The surface our binder covers is a run of hydrophobic side chains, partly on helices and partly on loops, with arginines along its edge. It belongs to a BED-type domain-containing protein from the spider family Araneidae. The structures are all computed, so take every effect on binding as a prediction rather than a measurement.

Here is the target: MPRKCVFNALWLTRREYSAWIAVSDSKTKARCRLCIKDFDIGRMGESALKSHMAVLRHSMSIQPHHDTHNLRF

And here is our starting point, a three-helix minibinder of 94 residues: SEEEEEREDEEMNEFLIAMMEMLARRMLRAYRAYKRGDEEALREFERLHARFKERVKVAREAAARQPGRRSRRLRRKIAEYERIARELVRRLNQ

Computed backbone of the complex, before any changes:
């Protein structure tokens, strides 16, 4: 059976991940602090972190243009 | 290189600003819906506010890992969005 990737504690110190990544209760998952959800890393390992952030960045890039006046009362 | 780190930090900072702004806008929308009589919008506001607080915590930690000049805009935006959230909560309690 193929072995699964496990969470790498060094990700907590990596510049790319340290702000938003957290440990999960499962060794084969990681937690995104921005989504407040766990996601699977067992299949792809670190590539799963990169893919998750890429999806988040893309989802933000297709949001409507922000107008600062929209945040007034 | 230092130039690469600066670009990475700036990109992350702008992303975190956008993430906080999205929730602030949704909180304001939910607040307005509640004020217009949509009682379910209060639960949505509370859900968004909890997520907003965690995003602010993430943004503060990111700012703390950077030189002060590089995180200045991020820190200003954190303060701005926290002010907005506090005011919305205050108005809901009236």
């Amino acid at each position: 059976m193929p072995r699964k990737c496990v969470f790498n504690a060094l990700w907590l110190t990596r510049r790319e991940y340290s702000a938003w990544i957290a440990v999960s209760d499962s060794k084969t998952k990681a937690r995104c602090r921005l989504c407040i959800k766990d996601f699977d890393i067992g299949r792809m390992g670190e590539s799963a972190l990169k893919s998750h952030m890429a999806v988040l960045r893309h989802s933000m890039s297709i949001q409507p243009h922000h107008d600062t006046h929209n945040l007034r009362f | 290189s230092e130039e690469e780190e600066e670009r990475e930090d700036e990109e992350m900072n702008e992303f975190l600003i956008a993430m906080m702004e999205m929730l602030a806008r949704r909180m304001l929308r939910a607040y307005r819906a509640y004020k217009r009589g949509d009682e379910e919008a209060l639960r949505e506001f509370e859900r968004l506010h909890a997520r907003f607080k965690e995003r602010v915590k993430v943004a503060r930690e990111a700012a703390a890992r950077q030189p002060g000049r590089r995180s200045r805009r991020l820190r200003r935006k954190i303060a701005e969005y926290e002010r907005i959230a506090r005011e919305l909560v205050r108005r809901l309690n009236q």

The binder's first helix lies across target Leu34 and Met60, its second passes Arg33 and Ile36, and its third meets Leu71 and Phe73. Each new design is made from the best so far, our working design, and compared with it.

We begin with leucine in place of binder Met20, which has no steady contact with the target. The predicted hold is much looser. Leucine makes no contact either, but binder Leu16 slips off target Leu34, and binder Arg51 off Ile36. Perhaps the methionine supports the helices that present those side chains.

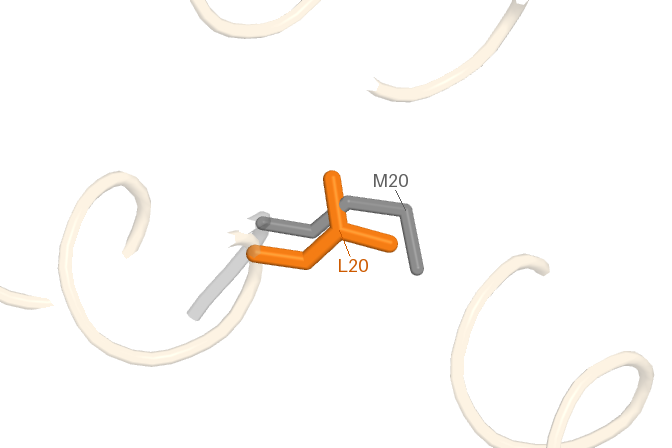
Leucine in place of Met20, with no target residue near enough to draw; in these close-ups, old side chains are gray, new ones orange and target residues blue. Only one of the repeated predictions is pictured each time, with dashes for its possible hydrogen bonds; the text counts only contacts that most of the models share.

Now take phenylalanine in place of Glu21 and glutamine in place of Arg51. The glutamate grazes target His66 and Leu71, while the arginine lies against Ile36 and hydrogen-bonds to the Cys35 backbone. With both mutations, the complex is expected to form far less readily. No reliable binding arrangement emerges, so we have no new contacts to read and cannot divide the blame.

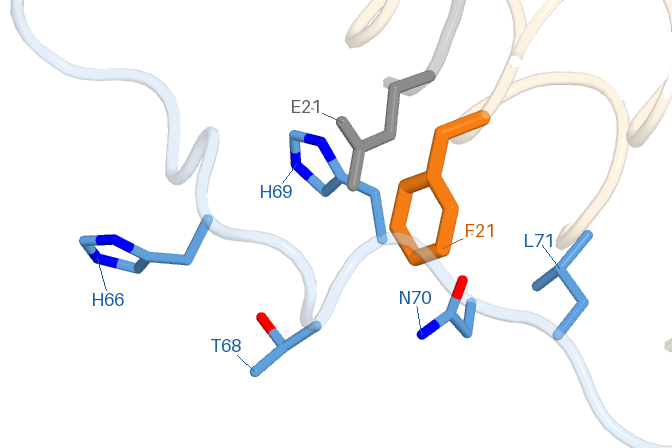
Phenylalanine in place of Glu21, with target His66, Thr68, His69, Asn70 and Leu71.

Next come aspartate in place of Glu8, which brushes target Arg15, and isoleucine in place of Leu16, which rests on target Leu34. In this variant, the modelled interaction is greatly weakened, and the binder's placement is uncertain. Both new residues favor helices less than the old ones, so the first helix may suffer.

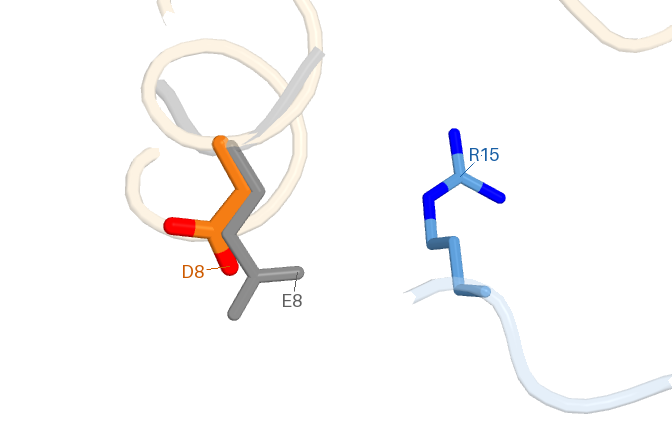
Aspartate in place of Glu8 near target Arg15, with the variant laid onto the earlier design's pose.

Consider leucine in place of both Asp9 and Phe15. The aspartate forms a salt bridge with target Arg15, and the ring nestles among target Leu34, Met53, Leu56, Arg57 and Met60. This is probably a much worse binder, with no dependable position on the target. Removing a charge pair while shrinking a central hydrophobic side chain plausibly costs too much.

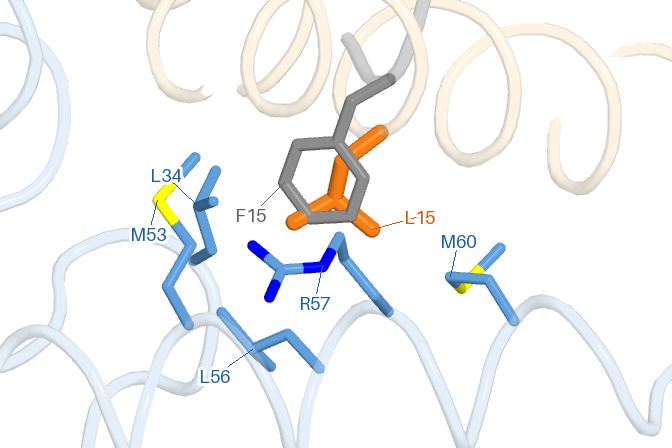
Leucine in place of Phe15, with target Leu34, Met53, Leu56, Arg57 and Met60.

What about methionine in place of Ala18, which only just reaches target Met60? Predicted affinity goes down sharply. The longer side chain does settle against Met60, but binder Leu16 loses target Leu34 and binder Val58 loses target Ala19. The added bulk may lever the binder away from its other contacts.

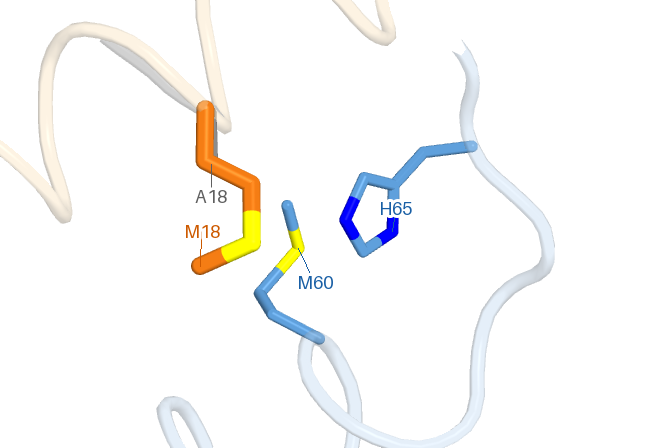
Methionine in place of Ala18, with target Met60 and His65.

We turn to methionine in place of Glu61, a salt-bridge partner of target Arg33, and leucine in place of Ile84, which touches target Leu71. Computed binding goes down. On the target, the methionine finds Ala19, the leucine reaches both Leu71 and Phe73, and binder Val58 picks up Trp20. Those gains apparently cannot repay the lost salt bridge and the lost packing of binder Leu16 on Leu34 and Arg51 on Ile36.

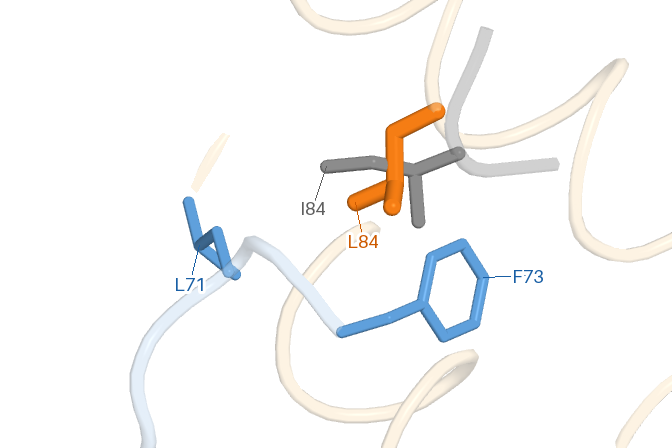
Leucine in place of Ile84, with target Leu71 and Phe73.

The starting sequence next receives alanine in place of Glu6, which has no lasting target contact, and isoleucine in place of Leu88, which leans on target Phe73. The predicted hold is tighter, and this becomes the working design. Alanine stays clear of the target, and isoleucine keeps Phe73. Binder Tyr31 now joins it on that ring, and binder Arg32 hydrogen-bonds to the backbone of target Asn70. The target's tail may be better seated, though neither mutation can be credited alone.

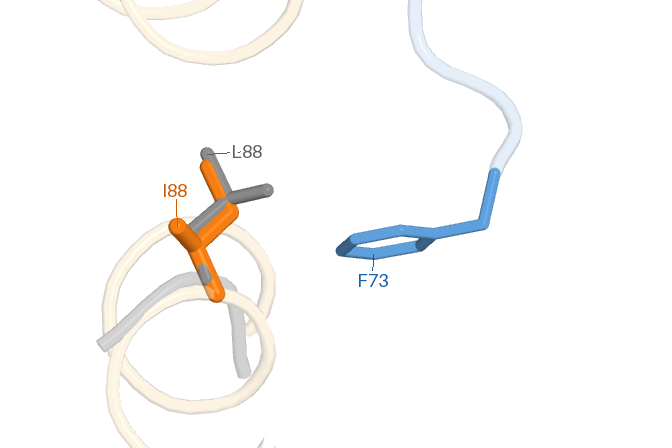
Isoleucine in place of Leu88, with target Phe73.

Suppose we put glutamate in place of binder Arg69, which does not engage the target. The complex should form about as readily, so the working design stands. Glutamate finds no partner either, which probably explains why reversing the charge matters so little. Elsewhere, binder Met19 gains a contact with target Leu56.

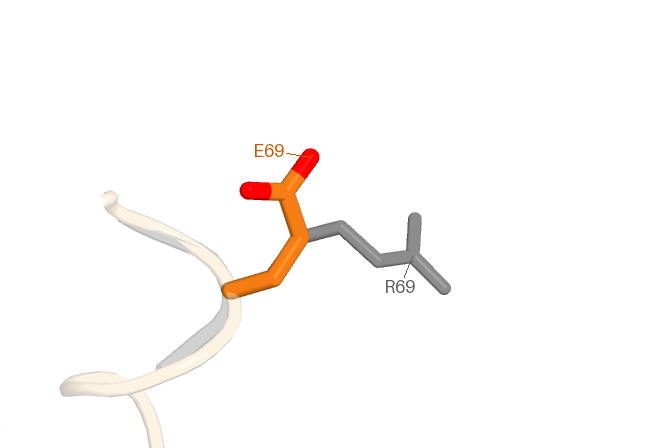
Glutamate in place of Arg69, with no target residue close enough to draw.

Here is the opposite swap, arginine in place of Glu10, another binder residue without a steady target contact. The modelled interaction is preserved. The arginine also stays off the target, suggesting that charge here matters little, and we do not keep it.

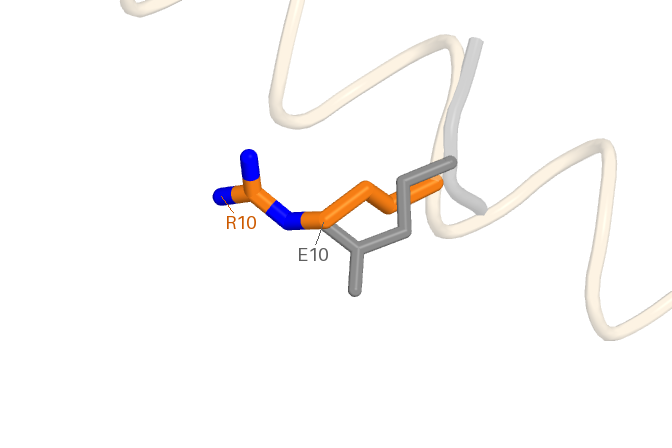
Arginine in place of Glu10, with no target residue within drawing range.

Another design has proline in place of Leu16 and isoleucine in place of Arg65. The leucine sits on target Leu34, while the arginine lies over target Ser18 and Ala19 and hydrogen-bonds to the serine. We probably have a far worse binder, and no trustworthy complex emerges. Proline lacks the backbone hydrogen a helix needs, making it a natural suspect, but isoleucine also gives up the arginine's hydrogen bond.

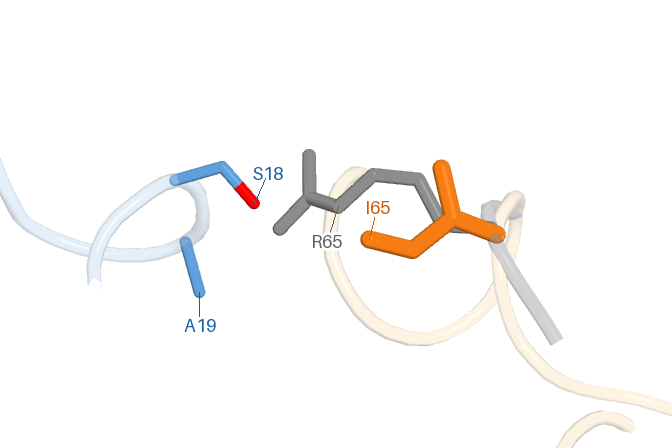
Isoleucine in place of Arg65 near target Ser18 and Ala19, with the variant laid onto the earlier design's pose.

Now for serine in place of Arg55, which hydrogen-bonds to the backbone of target Leu34. Predicted affinity goes up, and we carry the serine forward alongside Ala6 and Ile88. It scarcely touches Leu34, but binder Met12 now packs against target Ala19 and Trp20, and binder Ala18 against Met60. Binder Arg51 moves its hydrogen bond from the target's Cys35 backbone to that of Leu34, while binder Arg65 lets go of Ser18. Removing a long side chain may let the surfaces settle together, with a neighbor taking over its bond.

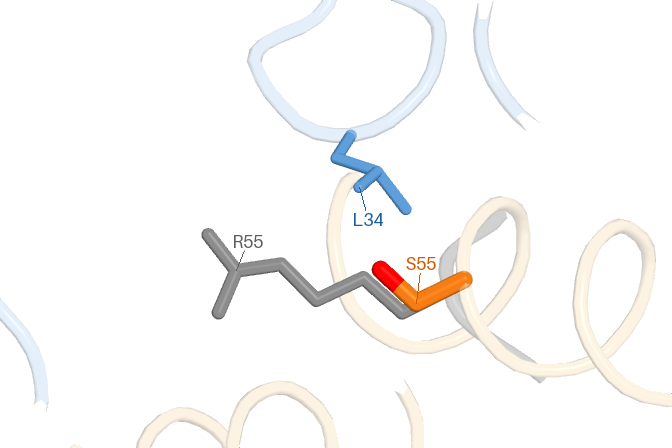
Serine in place of Arg55, with target Leu34.

Onto that design go leucine in place of Phe15, the ring amid the target's hydrophobic patch, and glutamate in place of Ile84, which meets target Leu71. Computed binding drops. The leucine keeps target Arg57 and Met60 but misses Leu34, Met53 and Leu56, and the glutamate puts a charge against Leu71. Binder Met12, Met19 and Arg25 lose contacts too. An underfilled patch and a poorly matched charge could both contribute.

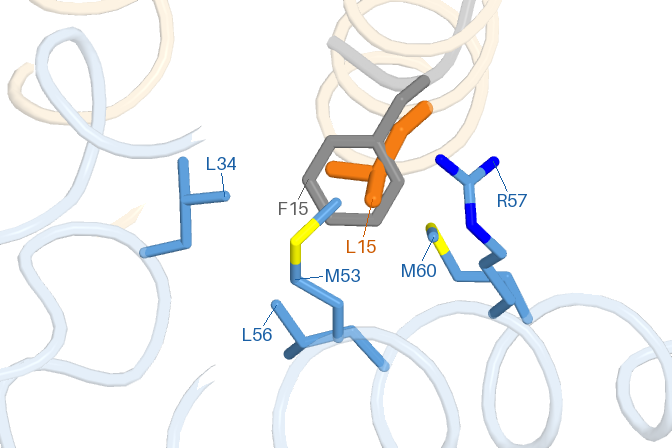
Leucine in place of Phe15, shown with target Leu34, Met53, Leu56, Arg57 and Met60.

Take methionine in place of Arg51 and isoleucine in place of Ser55. The arginine bonds to the target's Leu34 backbone and rests on Ile36, while the serine skims Leu34. The predicted grip is much looser. Methionine keeps Ile36 and isoleucine packs against Leu34, but neither side chain can make the hydrogen bond. Binder Glu5 loses its salt bridge to target Arg15, Met12 loses Trp20, and Leu16 loses Leu34. The missing bond, renewed crowding at position 55, or both may be responsible.

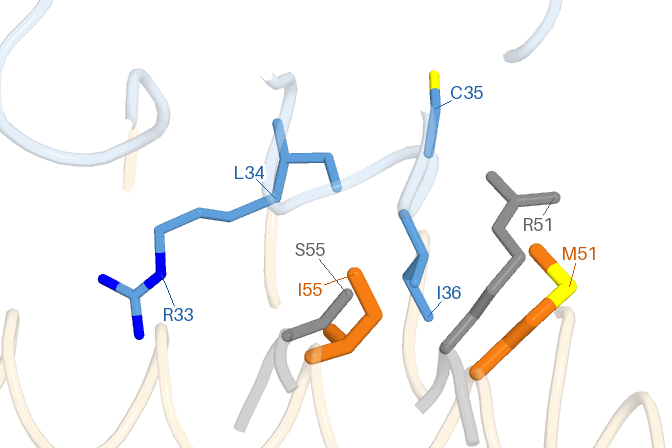
Methionine in place of Arg51 and isoleucine in place of Ser55, with target Arg33, Leu34, Cys35 and Ile36.

If the binder has arginine in place of Glu21, at the fringe of target Leu71, its complex is expected to form about as readily. Arginine is just as marginal there, and binder Arg25 loses hold of target Asp67 at no evident cost. This edge seems to accept either charge, and the working design is unchanged.

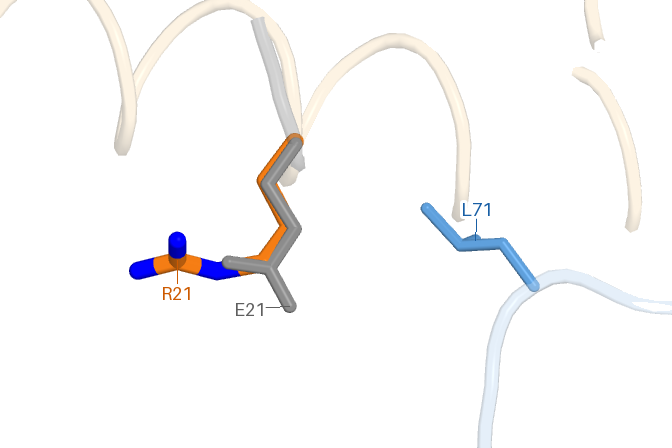
Arginine in place of Glu21, with target Leu71.

We move to proline in place of Gly68 and alanine in place of Arg69, binder residues that both stay off the target. The modelled interaction is essentially preserved, so neither mutation is adopted. The new residues make no steady contact, and binder Arg25 stops packing against target Asp67. Proline is presumably tolerated because it sits at the start of the third helix, where its missing hydrogen is not needed.

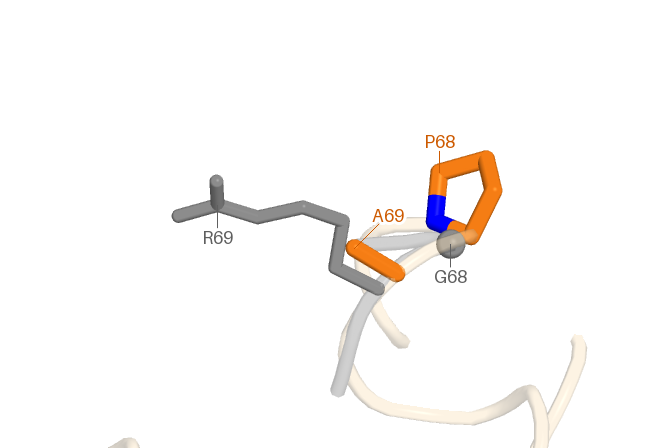
Proline in place of Gly68 and alanine in place of Arg69, with no target residue near enough to show.

Now pair methionine in place of Arg51, the partner of target Leu34 and Ile36, with threonine in place of Glu54, which forms a salt bridge with target Arg33. This is probably a much poorer binder. Methionine hardly reaches Leu34 or Ile36, and threonine touches Arg33 without pairing its charge. Binder Arg25 gains a salt bridge to target Asp67, but binder Met12 loses Ala19 and Met19 loses Leu34. The second helix's polar links likely matter, although their separate contributions are unknown.

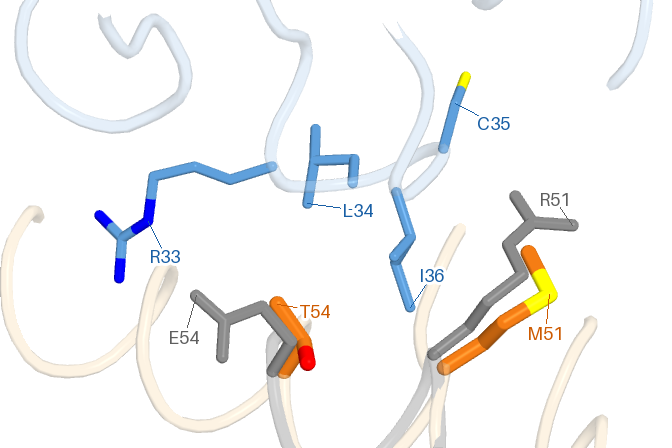
Methionine in place of Arg51 and threonine in place of Glu54, with target Arg33, Leu34, Cys35 and Ile36.

Then there is alanine in place of Glu21, which grazes target Leu71, with lysine in place of Arg29, which forms a salt bridge with target Asp67. Predicted affinity holds about steady, and we keep the working design. Neither new residue maintains a target contact, and binder Arg25 also releases Asp67, suggesting that this aspartate contributes little.

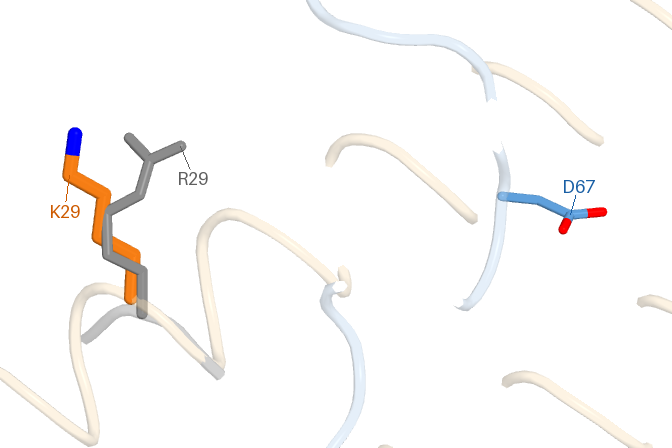
Lysine in place of Arg29, with target Asp67.

The best design overall therefore has alanine in place of Glu6, serine in place of Arg55 and isoleucine in place of Leu88. It is predicted to bind far better than the start, through a confidently modelled interface.

Its sequence is: SEEEEAREDEEMNEFLIAMMEMLARRMLRAYRAYKRGDEEALREFERLHARFKESVKVAREAAARQPGRRSRRLRRKIAEYERIAREIVRRLNQ

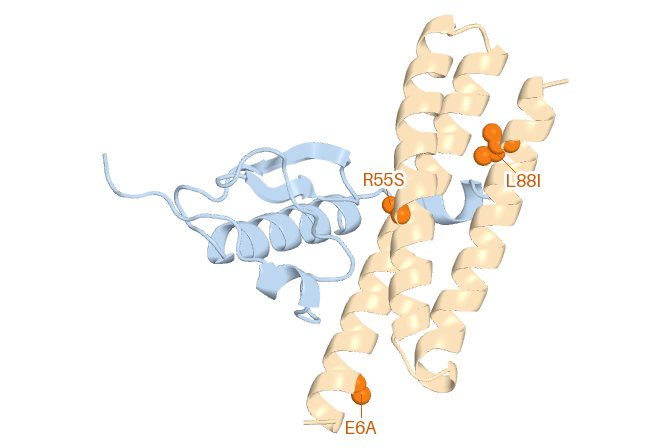
The whole final complex, with the target pale blue, the binder pale orange and side chains that differ from the start as orange spheres.

So what does this target want? The predictions favor a hydrophobic center, with a large ring at binder position 15 and Leu16, Met19 and Met22 helping to cover the patch around target Leu34 and Met60. Binder Met12 extends that cover to target Ala19 and Trp20. At the target's tail, they favor nonpolar packing on Leu71 and Phe73 from binder Leu28, Tyr31, Ile84 and Ile88.

Around the edge, they favor acids at binder positions 5 and 9 for target Arg15, acids at 54 and 61 for target Arg33, and an arginine at 51 to reach the target's backbone. Much of that evidence comes from paired mutations. Single mutations point more directly to small side chains at binder positions 18 and 55, and to keeping Met20, even though it makes no steady target contact. Charge at binder positions 10, 21 and 69 seems to matter little.

The predictions argue against disrupting the first helix, shrinking its ring, or trading the second helix's polar links for hydrophobic contacts. A new contact is of little use if making it unseats the rest of the interface.